Mutating a minibinder against an Acidobacteriota phosphoribosyltransferase domain

A tryptophan on a target helix marked one end of the binding site, which ran past a phenylalanine and across neighbouring loops to a cluster of acidic residues. The target was a phosphoribosyltransferase domain-containing protein from an Acidobacteriota bacterium, and the binder was a helical protein of 69 residues. All structures and binding outcomes here were computed, and none was tested by experiment.

Target sequence: MQEPPEKIYVDAQTLLVNSVKLARMVWANRFFPTVLVSVWRGGTVPGIAVDEFFQRHGQCLHHTVIKAQSYDGMERGKIGVELEGLEDIAADVEPGDRLLIIDDVFDTGHTMAAIMNEITSITGAGAPECRSAVVYYKPANNETEIEPSYYVVADDRWIVFPHEIIGLANEDLQCNRAELYAAALKD

Starting binder: NAEALIKFRYDRLKRLGKKLREANKTGASKKERKKIKRWLRRAIRQATKNPEFARRNPKLIAELIKLLQ

Co-folded model of the target and the binder:
Amino acid sequence: MQEPPEKIYVDAQTLLVNSVKLARMVWANRFFPTVLVSVWRGGTVPGIAVDEFFQRHGQCLHHTVIKAQSYDGMERGKIGVELEGLEDIAADVEPGDRLLIIDDVFDTGHTMAAIMNEITSITGAGAPECRSAVVYYKPANNETEIEPSYYVVADDRWIVFPHEIIGLANEDLQCNRAELYAAALKD
Amino acid sequence: NAEALIKFRYDRLKRLGKKLREANKTGASKKERKKIKRWLRRAIRQATKNPEFARRNPKLIAELIKLLQ
Repeated sequence: MQEPPEKIYVDAQTLLVNSVKLARMVWANRFFPTVLVSVWRGGTVPGIAVDEFFQRHGQCLHHTVIKAQSYDGMERGKIGVELEGLEDIAADVEPGDRLLIIDDVFDTGHTMAAIMNEITSITGAGAPECRSAVVYYKPANNETEIEPSYYVVADDRWIVFPHEIIGLANEDLQCNRAELYAAALKD
Repeated sequence: NAEALIKFRYDRLKRLGKKLREANKTGASKKERKKIKRWLRRAIRQATKNPEFARRNPKLIAELIKLLQ
């Protein structure tokens, strides 16, 4: 008897639908973002879907992408996050702005915490209200004092998103992503 | 939630318009006034892409456009 798989393979349509559900949750909560910030790379697909939802509901907003890169911190055992793109946002925001930060998953939470702290640091007393939205949340893995403001699915398994190819063995792609494997990797 | 979004936009435009008028009256720096104008232009652009908001609030929009000149 094989052990249950430790991974969950999310297909593209499921991710798209859950991303629209995420936007619906934000809308139902009456949080009306004026700035949408998608975290490169995994946050961009959900971010597009969320943007489509808001624009369809008459909410034009400024949508931008930032990069976040994890690295070992200067202090022992501390994980640092290097951010790119937040300075442009901080130059143009005002206290009445509402920021929504979009990512595909909240795992340890270090990326999201770093983004939230940096926005506060840059804007100071004029900090706009900022909330986070992720499609998938891993509550058991959370190493921070925060949690996402919005999430659609809580699941602590290893989530394989539909666009992820880099770290998967050919056998995994053949078994779980047969059409993608055939199109991109076979021969 | 359509009505709540229209109210949010209205209140934001009113606040930014008031901020710019106050900056003009008190003689705020050229740099500060330019920043407030940039914020107001963005907020007007976002609001007026919604045809219902533009239809319901033509006087407010016209006043703010004139204020930006």

In the starting model, the binder's N-terminus and first helix lay across target W27, R30, F32 and T34. Arginines from its first and second helices faced target D92, E94 and D97, while binder Q46, K49 and N50 met the loop carrying target G58 and C60. Each mutant was made from the current lead, the best design up to that point, and compared with it.

1. Applied to the starting design, R15->Q and R42->S were predicted to disfavor binding strongly. Binder R15 had formed a salt bridge with target E94, and R42 had paired with target D97 while hydrogen bonding to the D92 backbone. The mutant could not be placed reliably on the target, plausibly because neutral side chains could not complement this acidic patch.

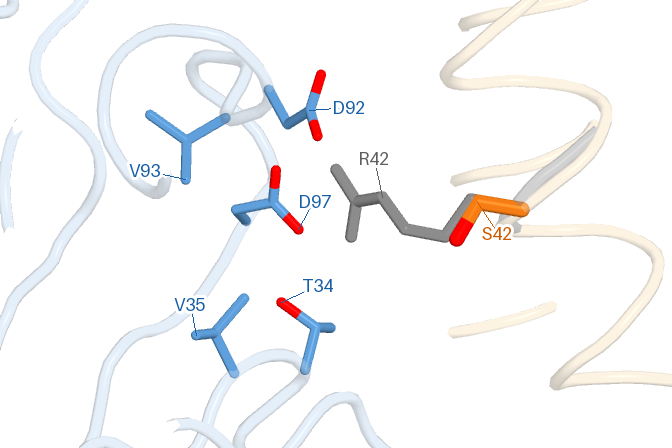
R42->S, overlaid on the earlier pose near target D92, V93 and D97, with the old side chain gray, the new one orange and target residues blue. These views use one predicted model apiece and draw its polar contacts as dashes; a bond that most other predictions lack is treated as absent in the text.

2. Scoring R9->L, K35->Y and N50->R suggested much poorer binding. Binder R9 and N50 had each hydrogen bonded to the backbone of target G58, whereas K35 had no stable partner. Leucine has no side-chain donor and arginine is much longer than asparagine, so either could have upset that loop contact, but the model gave no dependable arrangement to inspect.

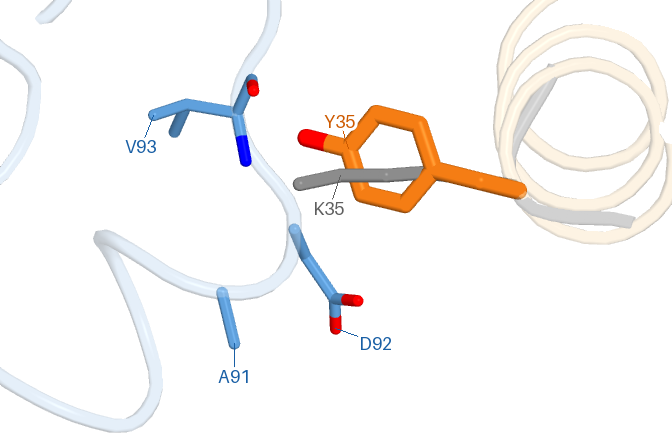
K35->Y, overlaid on the earlier pose near target A91, D92 and V93.

3. The mutant carrying R12->H, L16->Y and R42->K was predicted to bind less tightly than the current lead. Binder R12 had rested on target T34 and bridged to E94 and D97, while L16 only grazed E94. Lysine preserved the charge at 42, but lacked arginine's broad hydrogen-bonding group. With the binding geometry uncertain, the loss could not be traced to one mutation.

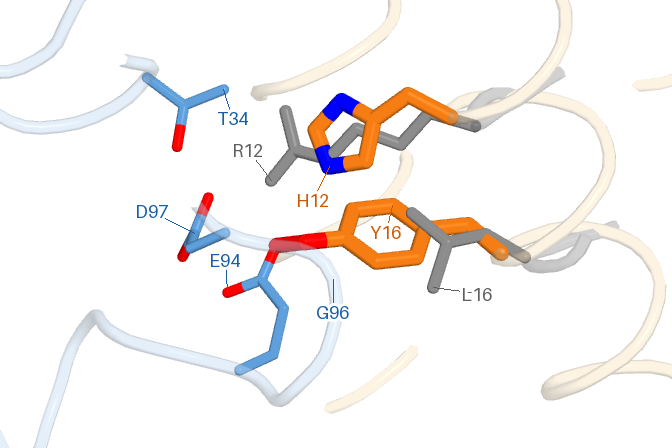
R12->H and L16->Y beside target T34, E94 and D97.

4. Applied to the current lead, N1->L, R12->I and K35->R were expected to disfavor binding severely. Binder N1 had nestled among target W27, R30 and F32, hydrogen bonding to R30 and the W27 backbone. No convincing complex emerged, perhaps because hydrocarbon side chains had replaced polar ones at both ends of the site.

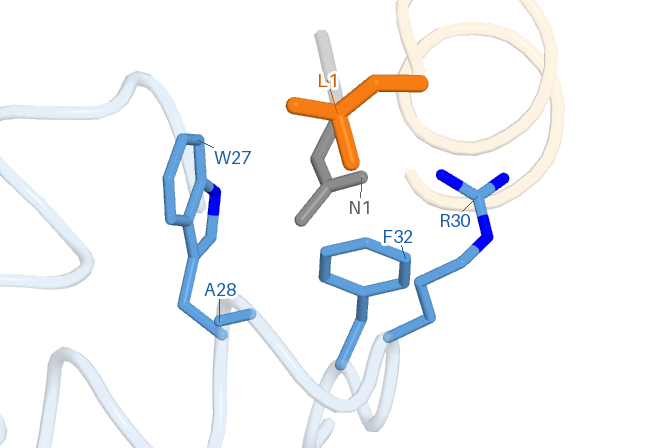
N1->L beside target W27, R30 and F32.

5. Scoring A2->V, R12->M and W39->R suggested essentially unchanged binding, so the starting design stayed. Binder position 2 still only brushed target W27. M12 lay against target T34 and D97 without the former salt bridges. However, R39 kept the tryptophan's hydrogen bond to the target D92 backbone and added a salt bridge to D97, while binder K19 picked up E94. Positive charge from other positions may have compensated for R12.

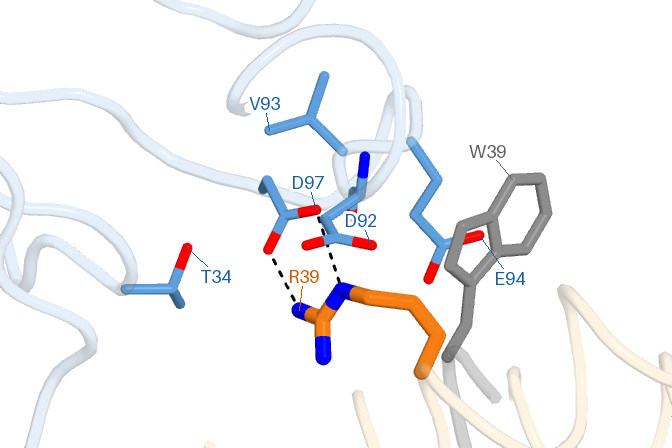
W39->R beside target D92, E94 and D97.

6. The mutant with L5->N, R9->Q and I65->Q was predicted to bind more tightly, and it became the current lead. Like the leucine before it, binder N5 touched target W27 and F32, but it now hydrogen bonded to Q59. Binder Q9 also bonded to target Q59, giving up the arginine's link to the G58 backbone, and Q65 stayed off the interface. Amides pair well with one another, a possible source of the gain, though no mutation was isolated.

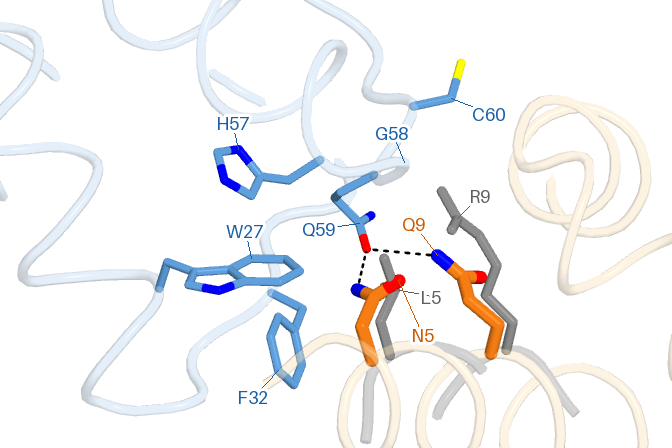
L5->N and R9->Q beside target W27, F32, G58 and Q59.

7. Applied to the new lead, R45->H, T48->S and K49->R were predicted to favor binding and were carried forward. Binder R49 lay against target C60 as the lysine had, H45 came only into faint contact with C60, and S48 had no partner. Nearby, binder Q9 switched from target Q59 to the G58 backbone, and N50 regained a hydrogen bond there. These small shifts did not clearly explain the gain.

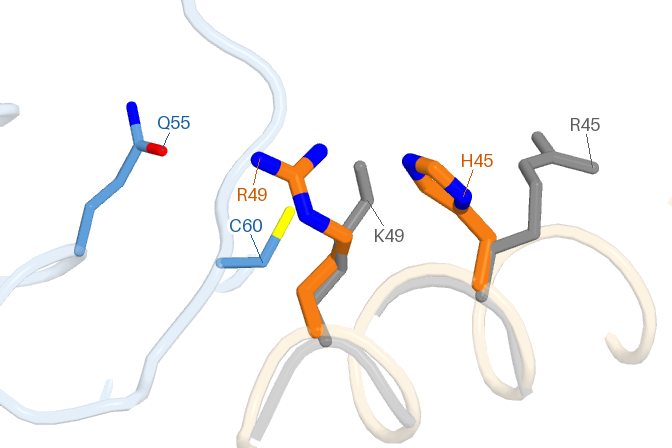
K49->R and R45->H near target Q55 and C60.

8. Scoring A4->G and R15->Q suggested poorer binding. The methyl group of binder A4 had fitted against target R30 and F32, whereas glycine hardly reached F32. Binder Q15 lost the salt bridge to target E94 and found no replacement. Either loss could have mattered, and glycine also tends to loosen a helix.

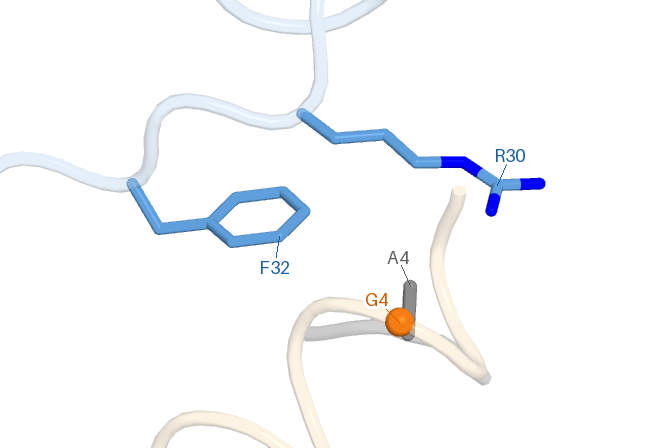
A4->G beside target R30 and F32.

9. The mutant with N1->K and R49->V was predicted to bind far less tightly than the current lead. Binder N1 had hydrogen bonded to target R30 and the backbones of W27 and A28, while K1 merely leaned on W27 and A28. Lysine's charge was probably also unwelcome near R30. Binder V49 still touched target C60, although Q9 and N50 lost their bonds to the G58 backbone.

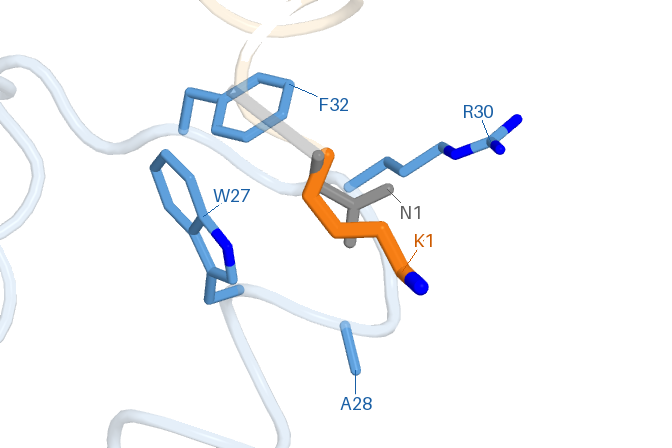
N1->K beside target W27, A28, R30 and F32.

10. Applied to the current lead, N5->L and N57->Y were predicted to favor binding, and both were kept. The restored binder L5 gave up the hydrogen bond to target Q59 but fitted against W27, F32, G58 and Q59, and binder Q9 now bonded to both Q59 and the G58 backbone. Y57 made no lasting target contact. Leucine probably suited the aromatic surface better, which suggested that mutant 6 had improved despite its asparagine, though an indirect effect of Y57 remained possible.

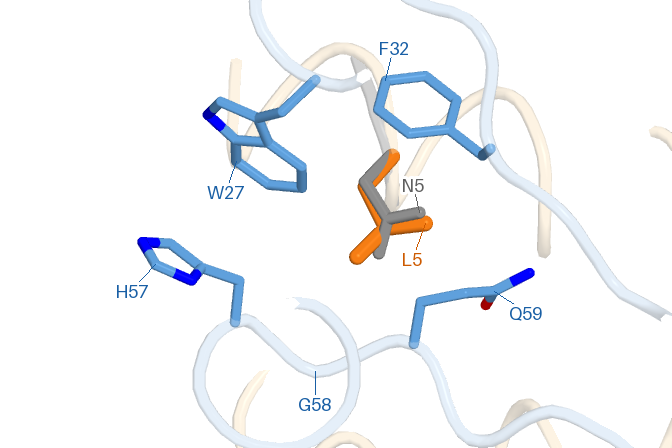
N5->L beside target W27, F32, G58 and Q59.

11. Scoring L5->R, R15->Y and R38->Q suggested far poorer binding. Binder R38 had paired with target D92 and hydrogen bonded to the A91 backbone, and R15 had paired with E94. The mutant removed those charges and put a new one where leucine had met the target's aromatic rings. Any of these could explain why no credible docking was found.

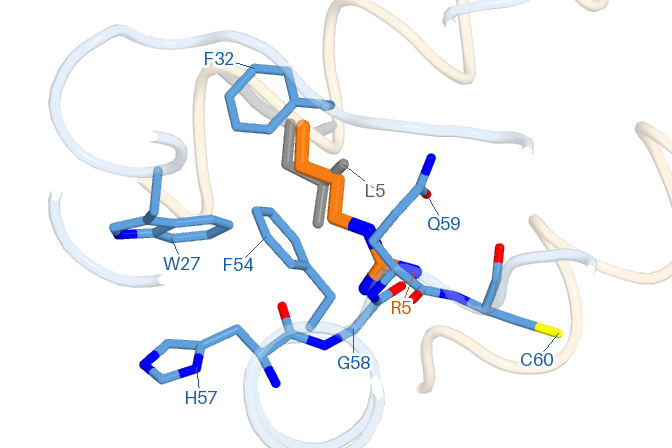
L5->R, overlaid on the earlier pose near target W27, F32 and Q59.

12. The mutant with L5->F, R12->K and R42->M was predicted to bind much less tightly, and its position on the target was unresolved. Phenylalanine may have been too bulky for the space between target W27, F32 and Q59. Binder K12 retained a positive charge, but M42 could neither pair with target D97 nor donate a side-chain hydrogen bond to the D92 backbone.

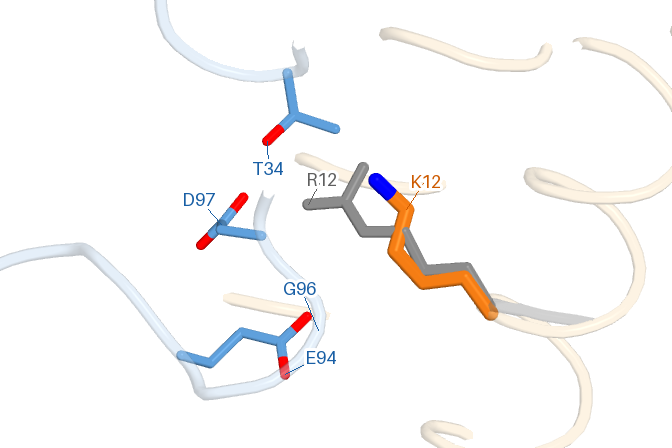
R12->K, overlaid on the earlier pose near target T34, E94 and D97.

13. Applied to the current lead, R15->N, L16->H and R42->E were expected to disfavor binding strongly. Binder H16 added a hydrogen bond to target E94, which leucine had simply touched, but N15 lost its salt bridge there. Binder E42 abandoned target D92 and D97 and only skimmed H62, as might be expected of a carboxylate repelled by an acidic loop.

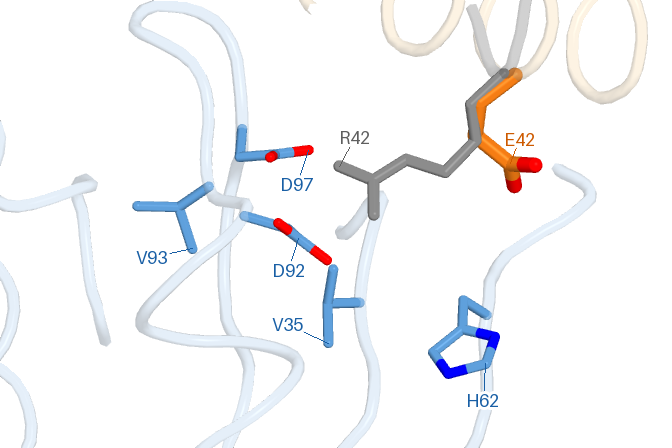
R42->E near target H62, D92 and D97.

14. Scoring R21->K, R49->K and R55->K suggested unchanged binding, and the current lead was retained. Binder positions 21 and 55 had no regular target contact before or after, and K49 rested on target C60 as arginine had. Either long, basic side chain seemed acceptable there, so K49->R alone was an unlikely explanation for mutant 7.

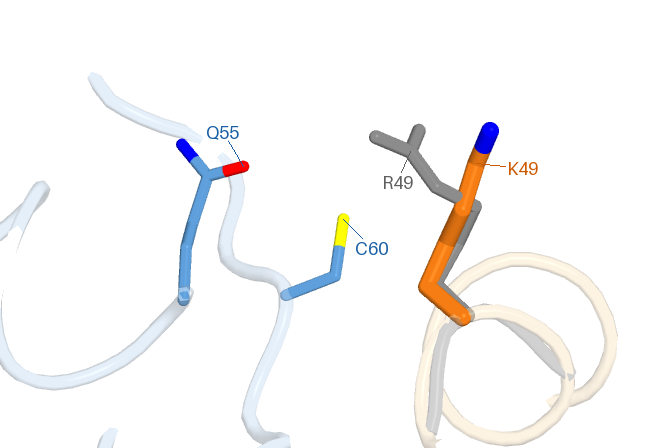
R49->K near target Q55 and C60.

15. The mutant with L5->N and R15->M was predicted to bind far less tightly than the current lead. Binder N5 again hydrogen bonded to target Q59, but Q9 lost its own bond to that residue. Binder M15 settled against target P95 instead of pairing with E94, and Q46 lost its bond to the T34 backbone. Since an earlier lead had tolerated N5, the missing arginine may have been the larger problem.

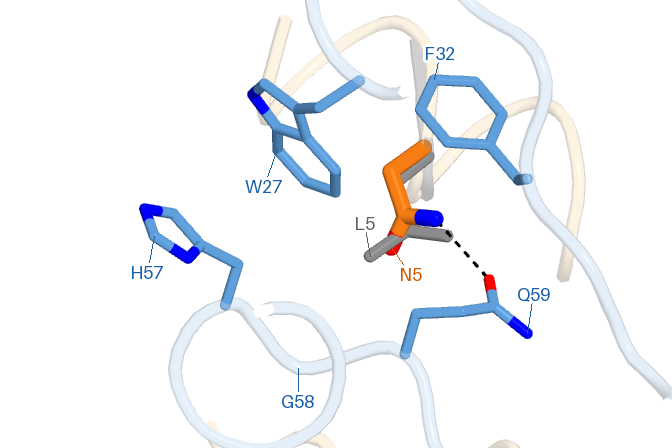
L5->N beside target W27, F32 and Q59.

16. Applied to the current lead, Q9->L, W39->E and R49->E were predicted to disfavor binding heavily. Binder L9 could not reproduce the hydrogen bonds to target G58 and Q59. E39 lost the bond to the target D92 backbone and sat close to E94, a likely source of repulsion. Binder E49 still touched target C60.

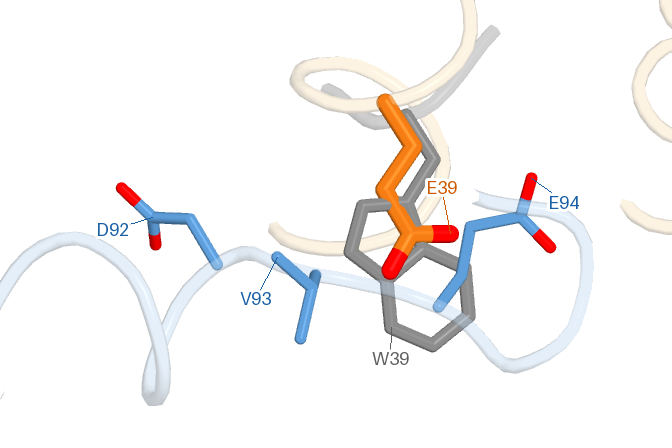
W39->E beside target D92, V93 and E94.

The best design was mutant 10, with a confidently modelled interface and predicted binding far better than at the start. It carried R9->Q, R45->H, T48->S, K49->R, N57->Y and I65->Q, with position 5 back to leucine.

Final binder: NAEALIKFQYDRLKRLGKKLREANKTGASKKERKKIKRWLRRAIHQASRNPEFARRYPKLIAELQKLLQ

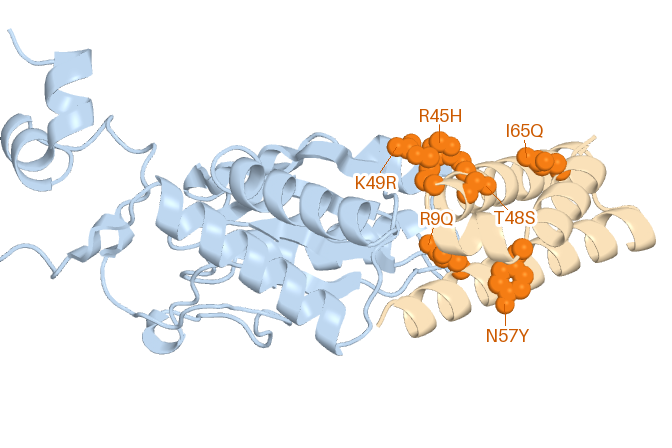
The final complex, with the target pale blue, the binder pale orange and side chains that differ from the start as orange spheres.

Because mutations always came in groups, the preferences at single positions were inferences. Around target W27, R30 and F32, the predictions favored a small polar asparagine at binder position 1, alanine at 4 and leucine at 5. Binder F8, against target F32, T34 and R98, and Q46, bonded to the T34 backbone, also carried the interface but were never varied. At the target's G58 to C60 loop, the favored side chains were a hydrogen-bonding glutamine at 9 and arginine or lysine at 49.

The target's acidic D92, E94 and D97 favored binder arginines at 12, 15, 38 and 42, with a hydrogen-bond donor such as tryptophan or arginine at 39. Every mutant that replaced R15 or R42 fared worse, and losing R12 was tolerated only in the mutant that gained R39. The predictions argued against stripping positive charge from this face, placing glutamate opposite the acidic loop, or putting leucine where positions 1 and 9 made hydrogen bonds.